Nanobody design against a bacterial ABM domain-containing protein

The site on this bacterial ABM domain-containing protein poses a mixed chemical problem. Nonpolar side chains lie beside glutamates, a lysine and exposed backbone, so a binder must cover greasy surface without burying polar groups unpaired. All structures and outcomes here are model predictions, and none has been tested in the laboratory.

Target sequence: MYVTELLSWQAKDKVTDQAMVLAVEAMLDDLRSLPGFLFQNLSKDSQDNWVEVYFWRTAEDAHQSNERMANKASLQQLMQLIKPESLKMEVMTPLQDSGFFLKNNISL

Starting nanobody: QLQLVESGGGLVQAGGSMRLSCAASGSVPNQWMGWHRQAPGKQRELVAAIVYAYLLYDDSVKGRFTISRDNTKNTVYLQMNSLKVEDTAVYYCARIAQGRPNQIYWGQGTQVTVSS

The predicted pose of the binder on its target:
Amino acid sequence: MYVTELLSWQAKDKVTDQAMVLAVEAMLDDLRSLPGFLFQNLSKDSQDNWVEVYFWRTAEDAHQSNERMANKASLQQLMQLIKPESLKMEVMTPLQDSGFFLKNNISL
Amino acid sequence: QLQLVESGGGLVQAGGSMRLSCAASGSVPNQWMGWHRQAPGKQRELVAAIVYAYLLYDDSVKGRFTISRDNTKNTVYLQMNSLKVEDTAVYYCARIAQGRPNQIYWGQGTQVTVSS
């Protein structure tokens, strides 16, 4: 079993897409070292909101990641690009999936 | 009904310290908690916030101010050390509830005056 974490935010004025992508990419080494990390991607929706999807082994792993990342330079850099009042975060239990982790030999 | 009540403001000499408190009554959002300030003739600006687990500070207060919370008392605090005359402002606490759109709830404000 795994959980989905969804984040969304708006960029500050004059932040380019490339700057946002690079800032999120800069977190990947820190994220990969966290307990329970499985997956991350970054997209933009049709309304220019940035949307990040995570998969974690447990809801506690997802919630603890916030504290574990809070003092990392990578996250502090990303937060400089974001309108902080726009941030949304939700952890959800999957009710259905296509079996990607099993088909790719990823143990949950 | 949600109400946010600030306390702890007043007059303090430069170099001094002051602690602001913001207690909430009712069922309140706890994902975004923060303090803004508005000096005479200026726009309201963010001072410090707790955004989920992340702590954010305006550059002008980093190292001097500390935001914290006590969820059992439904209260957020701003510890202000090494106060400067330019910190003089009305300080407002705020909470943001996640939604479509996000909803901002404001306190009534508390005056902080730093004298030289």

Numbering is sequential along each chain and follows no antibody scheme. The nanobody's CDR2 loop meets the target's helical face around Asn66, Leu75 and Met79, CDR1 touches target Pro84, and CDR3 runs along target Glu85 to Met89. Each candidate mutates the incumbent, the best nanobody so far, which is initially the starting design.

Candidate 1. I96Y and G99N alter CDR3, where Ile96 rests against target Glu85 and the Gly99 backbone hydrogen-bonds to target Lys88. The pair ranks far worse. No reliable pose emerges; tyrosine may be too bulky, or the loop may need glycine's flexibility.

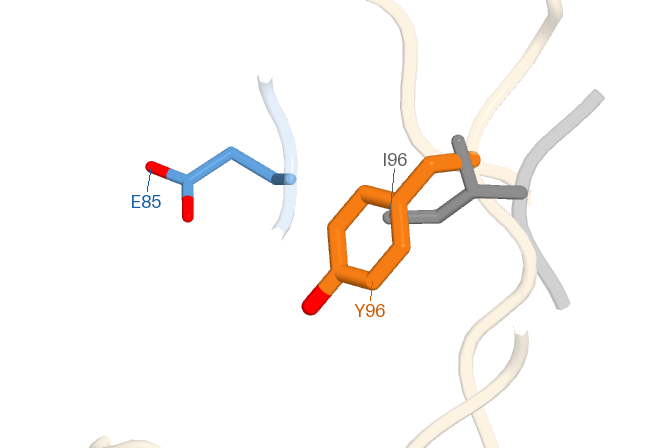
I96Y beside target Glu85, with the old side chain gray, the new one orange and the target blue. Each close-up shows one of several predicted models, with close polar atoms joined by dashes; the text counts only contacts that most of the models share.

Candidate 2. A53Q replaces an alanine touching target Asn66 and Glu67, and N102H an asparagine that bonds to the target's Glu85 backbone and contacts Lys88. Binding is predicted to be much weaker. The pose is uncertain, but crowding at 53 or disturbed hydrogen bonding at 102 could be responsible.

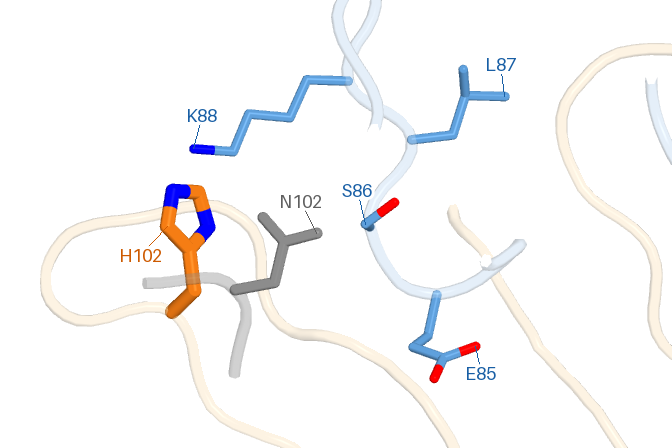
N102H overlaid on the incumbent's pose, near target Glu85 and Lys88.

Candidate 3. W32Y changes the CDR1 ring on target Pro84, while Q98E changes a CDR3 glutamine that lies against target Lys88 and bonds to the Met89 backbone. This candidate underperforms in silico and cannot be placed confidently. Glutamate lacks glutamine's hydrogen-bond donor, a possible cause, though neither mutation is isolated.

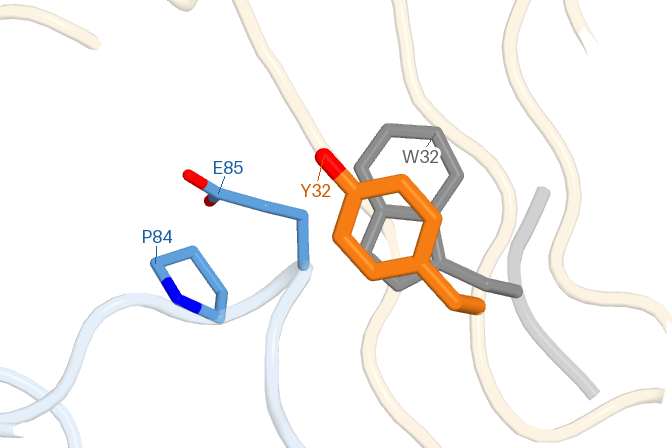
W32Y beside target Pro84 and Glu85.

Candidate 4. Y52E removes a CDR2 ring that contacts target Met89 and bonds to its backbone; G99Y replaces the glycine bonded to target Lys88. Together they are predicted to destabilize the complex severely. With no dependable pose, lost nonpolar cover and loop strain both remain plausible.

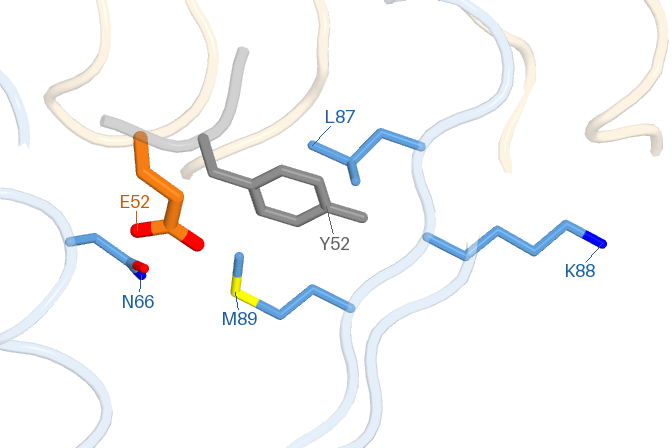
Y52E overlaid on the incumbent's pose, near target Leu87 and Met89.

Candidate 5. I96K puts a positive charge where isoleucine meets target Glu85. The mutation is predicted to be strongly deleterious. No credible pose supports a salt bridge, and the position probably favors compact nonpolar packing over a long, charged chain.

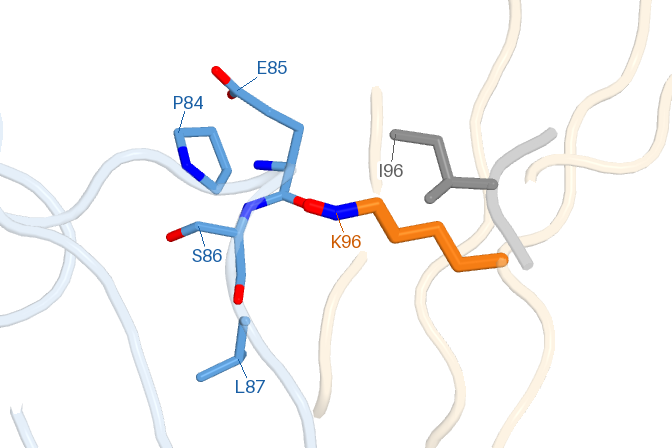
I96K near target Pro84, Glu85 and Leu87.

Candidate 6. W32V shrinks the residue on target Pro84, and N102Q lengthens the amide bonded to the target's Glu85 backbone. The result ranks far worse, with its placement unresolved. Valine may cover too little of the proline, or glutamine may overshoot its partner.

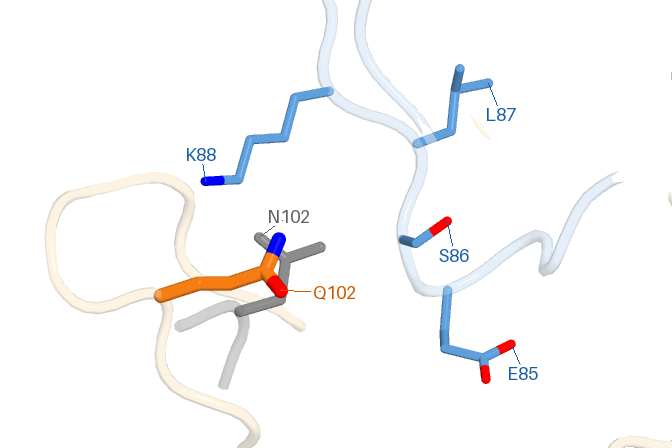
N102Q beside target Glu85 through Lys88.

Candidate 7. Y54K replaces a CDR2 tyrosine that bonds to target Asn66 and touches Met69, Ala70 and Leu75; Q98W replaces the glutamine at target Lys88 and Met89. This nanobody is predicted to bind far more weakly. Its geometry is uncertain, but charge on a nonpolar patch and loss of the amide could each hurt.

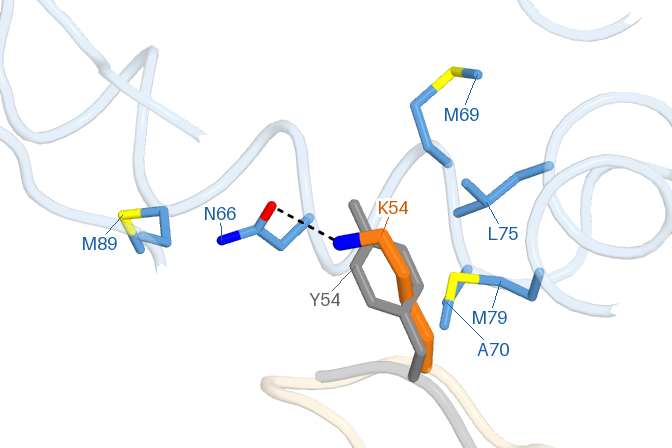
Y54K among target Asn66, Met69, Ala70 and Leu75.

Candidate 8. Y54F removes the hydroxyl from the tyrosine bonded to target Asn66, and L56Y enlarges the leucine on target Met79. The combination ranks worse and yields no trustworthy pose. Crowding at 56 or an unsuitable ring at 54 might explain it.

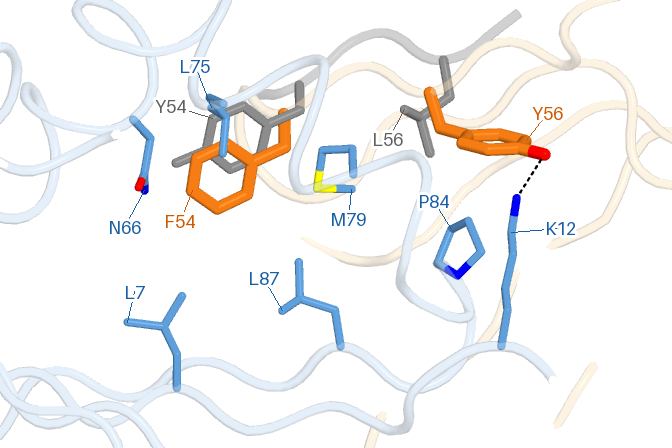
Y54F and L56Y near target Asn66, Leu75, Met79 and Pro84.

Candidate 9. W32Y again changes the ring on target Pro84, now with P101E at a CDR3 proline lacking steady target contact. The pair outperforms the starting design in silico and becomes the incumbent. Tyr32 reaches target Pro84 and Glu85, Glu101 grazes target Lys88, and the binder's Val51 and Tyr54 gain contact with target Met79. Ring fit or charge attraction may help, and Q98E now looks the likelier liability in candidate 3.

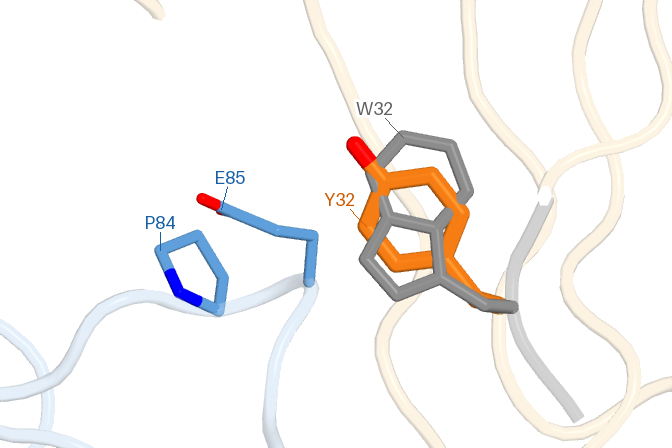
W32Y with target Pro84 and Glu85.

Candidate 10. A53R places a long cation at the alanine facing target Glu67. It is predicted to destabilize the complex greatly, leaving no convincing pose. Despite the neighboring acid, there may be room only for a small residue.

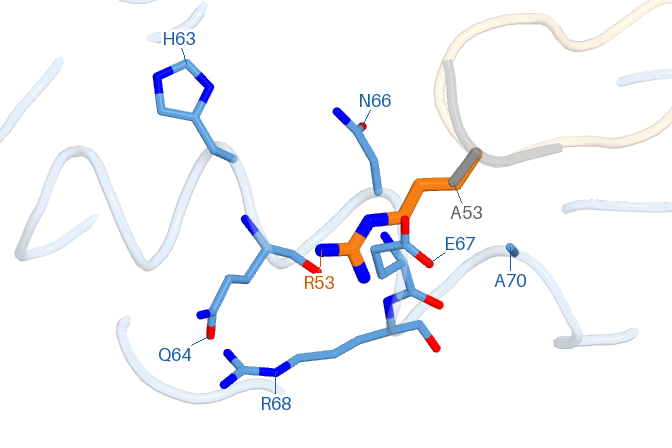
A53R overlaid on the incumbent's pose, near target Asn66, Glu67 and Ala70.

Candidate 11. Y52W enlarges the ring that covers target Leu87 and Met89 and bonds to the latter's backbone. The change is predicted to be neutral and is not kept. Tryptophan loses the bond but retains the packing and adds target Asn66, suggesting an even trade.

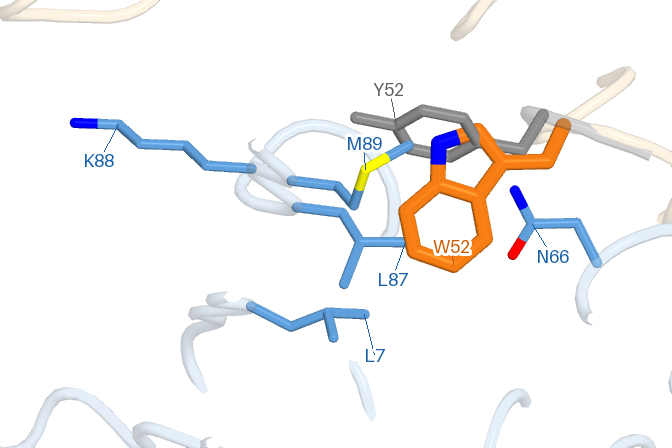
Y52W among target Asn66, Leu87 and Met89.

Candidate 12. Q98L removes the amide lying along target Lys88 and bonded to the Met89 backbone. Predicted binding is far weaker, and no pose is reliable. Leucine is similar in size, so the lost hydrogen bond is the likely cost.

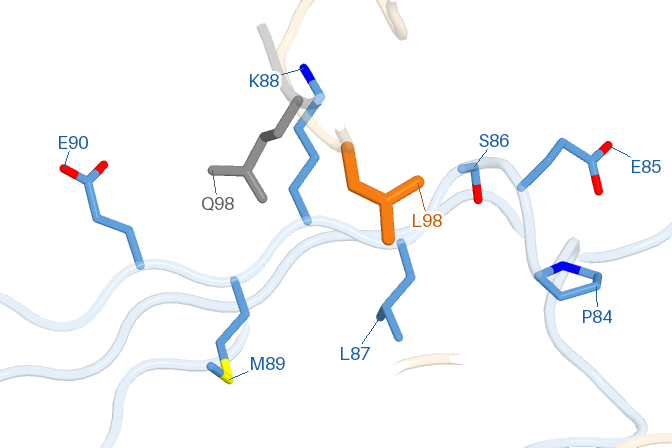
Q98L overlaid on the incumbent's pose, near target Lys88 and Met89.

Candidate 13. Y54R replaces the tyrosine now resting on target Gln76 and Met79. It ranks worse. Arginine bonds to target Asn66 and touches Leu75 and Met79, but the binder's Gln98, Arg100 and Asn102 lose hydrogen bonds to target Met89, Lys88 and Leu87, respectively. Accommodating it apparently pulls CDR3 out of alignment.

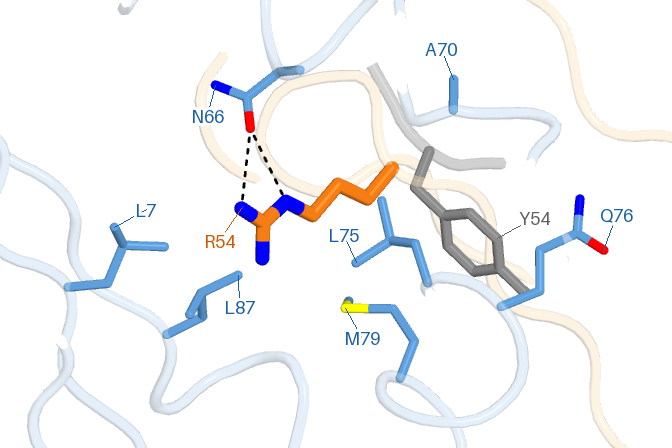
Y54R among target Asn66, Leu75, Gln76 and Met79.

Candidate 14. Y32P and Y52K remove two aromatic rings, one on target Pro84 and Glu85, the other on Leu87 and Met89. The candidate underperforms heavily in silico. No confident structure results; lost packing, a distorted CDR1 or buried charge could contribute.

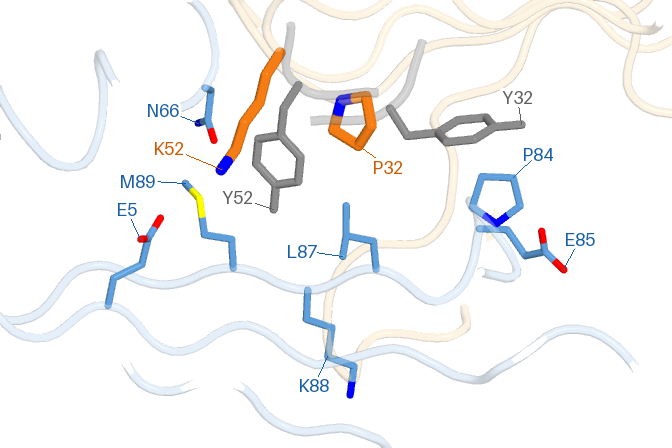
Y52K and Y32P overlaid on the incumbent's pose, near target Pro84, Leu87 and Met89.

Candidate 15. Y54V substitutes a small, branched side chain for the ring on target Gln76 and Met79. This design is predicted to bind more tightly and takes over as incumbent. Val54 settles against target Ala70 and Leu75, while the binder's Leu56 regains target Met79. A compact hydrophobe probably seats CDR2 better than a ring or a long cation.

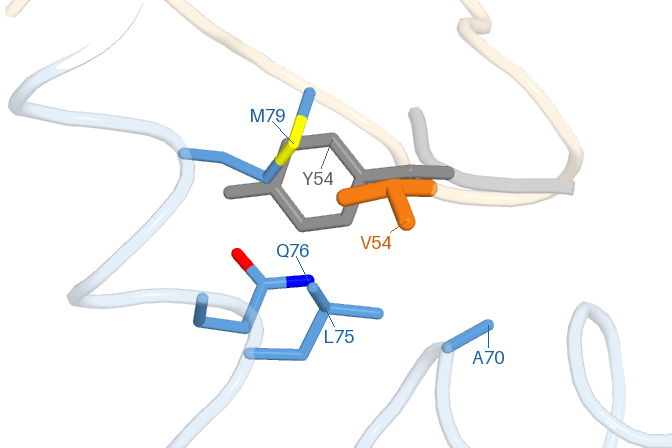
Y54V among target Ala70, Leu75, Gln76 and Met79.

Candidate 16. L55I moves the branch of a CDR2 side chain that only brushes target Gln76. It ranks about the same, so leucine stays. Isoleucine makes equally little contact, which may explain the indifference.

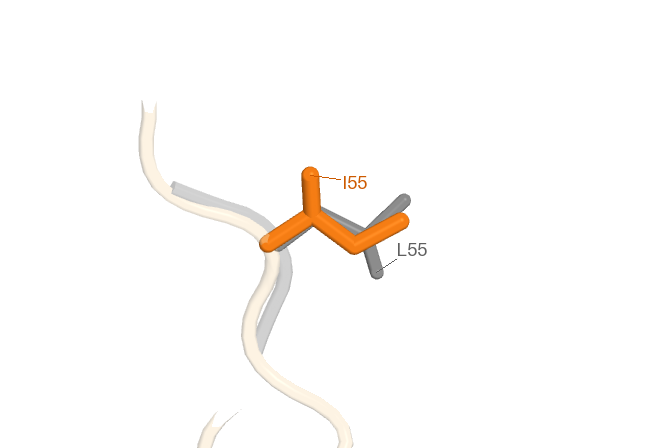
L55I, with no target residue close enough to draw.

Candidate 17. A53F enlarges the alanine against target Glu67, and L56G deletes the side chain on target Met79 and Pro84. The pair is predicted to be highly deleterious and has no dependable pose. Crowding would fit the other mutations at 53, although losing leucine could also suffice.

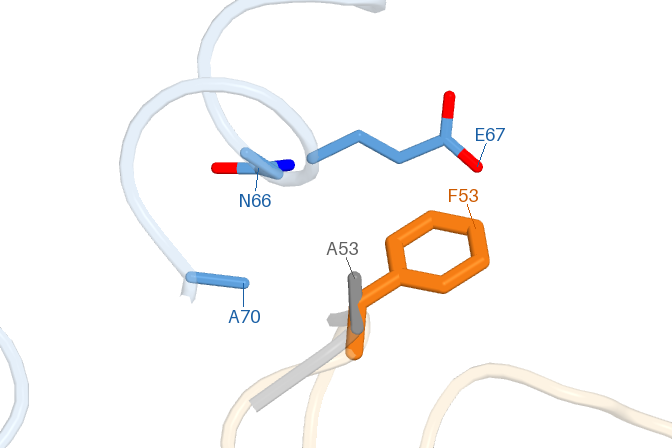
A53F beside target Asn66, Glu67 and Ala70.

Candidate 18. Y52F takes the hydroxyl off the ring on target Leu87 and Met89, and I96V trims the residue on target Glu85. Predicted to stabilize the complex, both are carried forward. Phe52 adds target Asn66, Val96 keeps Glu85, and the binder's Ile104 joins it there. The incumbent's Tyr52 already lacks its earlier hydrogen bond, so the hydroxyl may be dispensable, while valine may let CDR3 approach more closely. Their contributions cannot be separated.

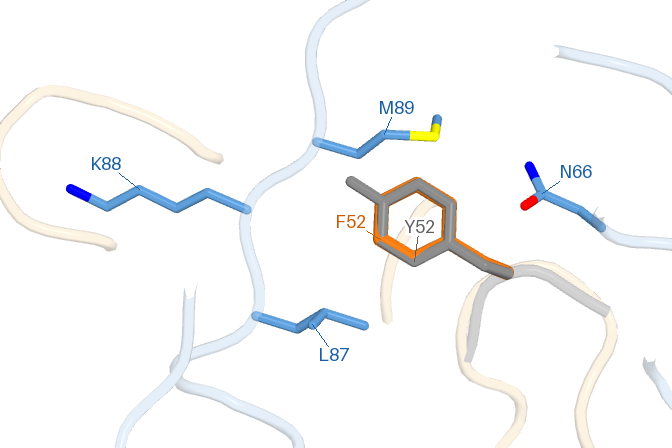
Y52F among target Asn66, Leu87 and Met89.

Candidate 19. L55I revisits the leucine skimming target Gln76, now in the new incumbent. The predicted effect is neutral, and the mutation is dropped. Ile55 forms a backbone hydrogen bond to target Gln76; the contacts do not explain why this brings no gain.

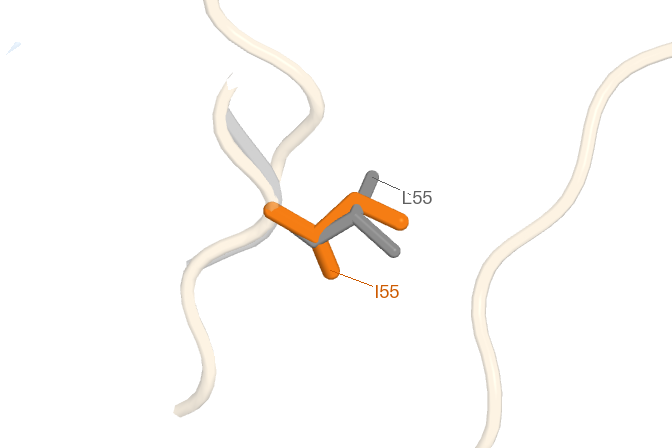
L55I, with no target residue within drawing range.

The best design is candidate 18, carrying W32Y, Y52F, Y54V, I96V and P101E. It ranks far better than the start, and its predicted interface is moderately confident.

Final sequence: QLQLVESGGGLVQAGGSMRLSCAASGSVPNQYMGWHRQAPGKQRELVAAIVFAVLLYDDSVKGRFTISRDNTKNTVYLQMNSLKVEDTAVYYCARVAQGRENQIYWGQGTQVTVSS

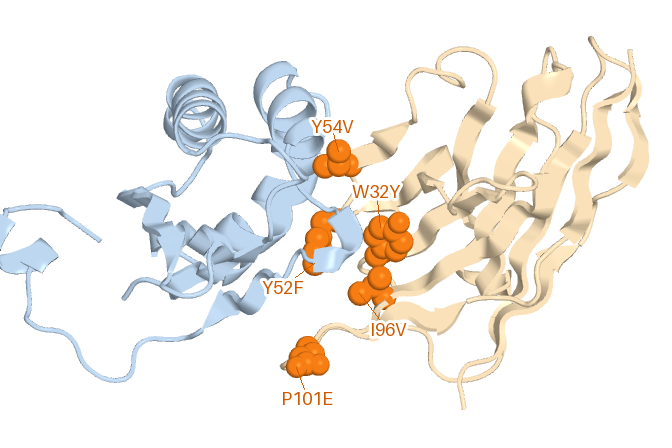
The final complex, with the target pale blue, the binder pale orange and the mutated side chains as orange spheres.

The predictions favor a binder that hydrogen-bonds along target Glu85 to Met89 and covers the neighboring surface with closely fitting side chains. The binder's Gln98 and Asn102 amides and the backbone of Gly99 and Arg100 carry most of those bonds, with the most direct evidence for Gln98. Aromatic rings suit binder position 32, over target Pro84, and position 52, over target Leu87 and Met89. Aliphatic residues suit the other main contacts: alanine at 53, valine at 54 and 96, and leucine at 56. Some of these preferences rest on paired mutations, as does any benefit from the binder's Glu101.

The predictions disfavor bulk at binder position 53, long cations at 54 and loss of the amide at 98. Nearby target glutamates are a poor reason to add positive charge at 53 or 96, where fit appears to matter more than charge pairing.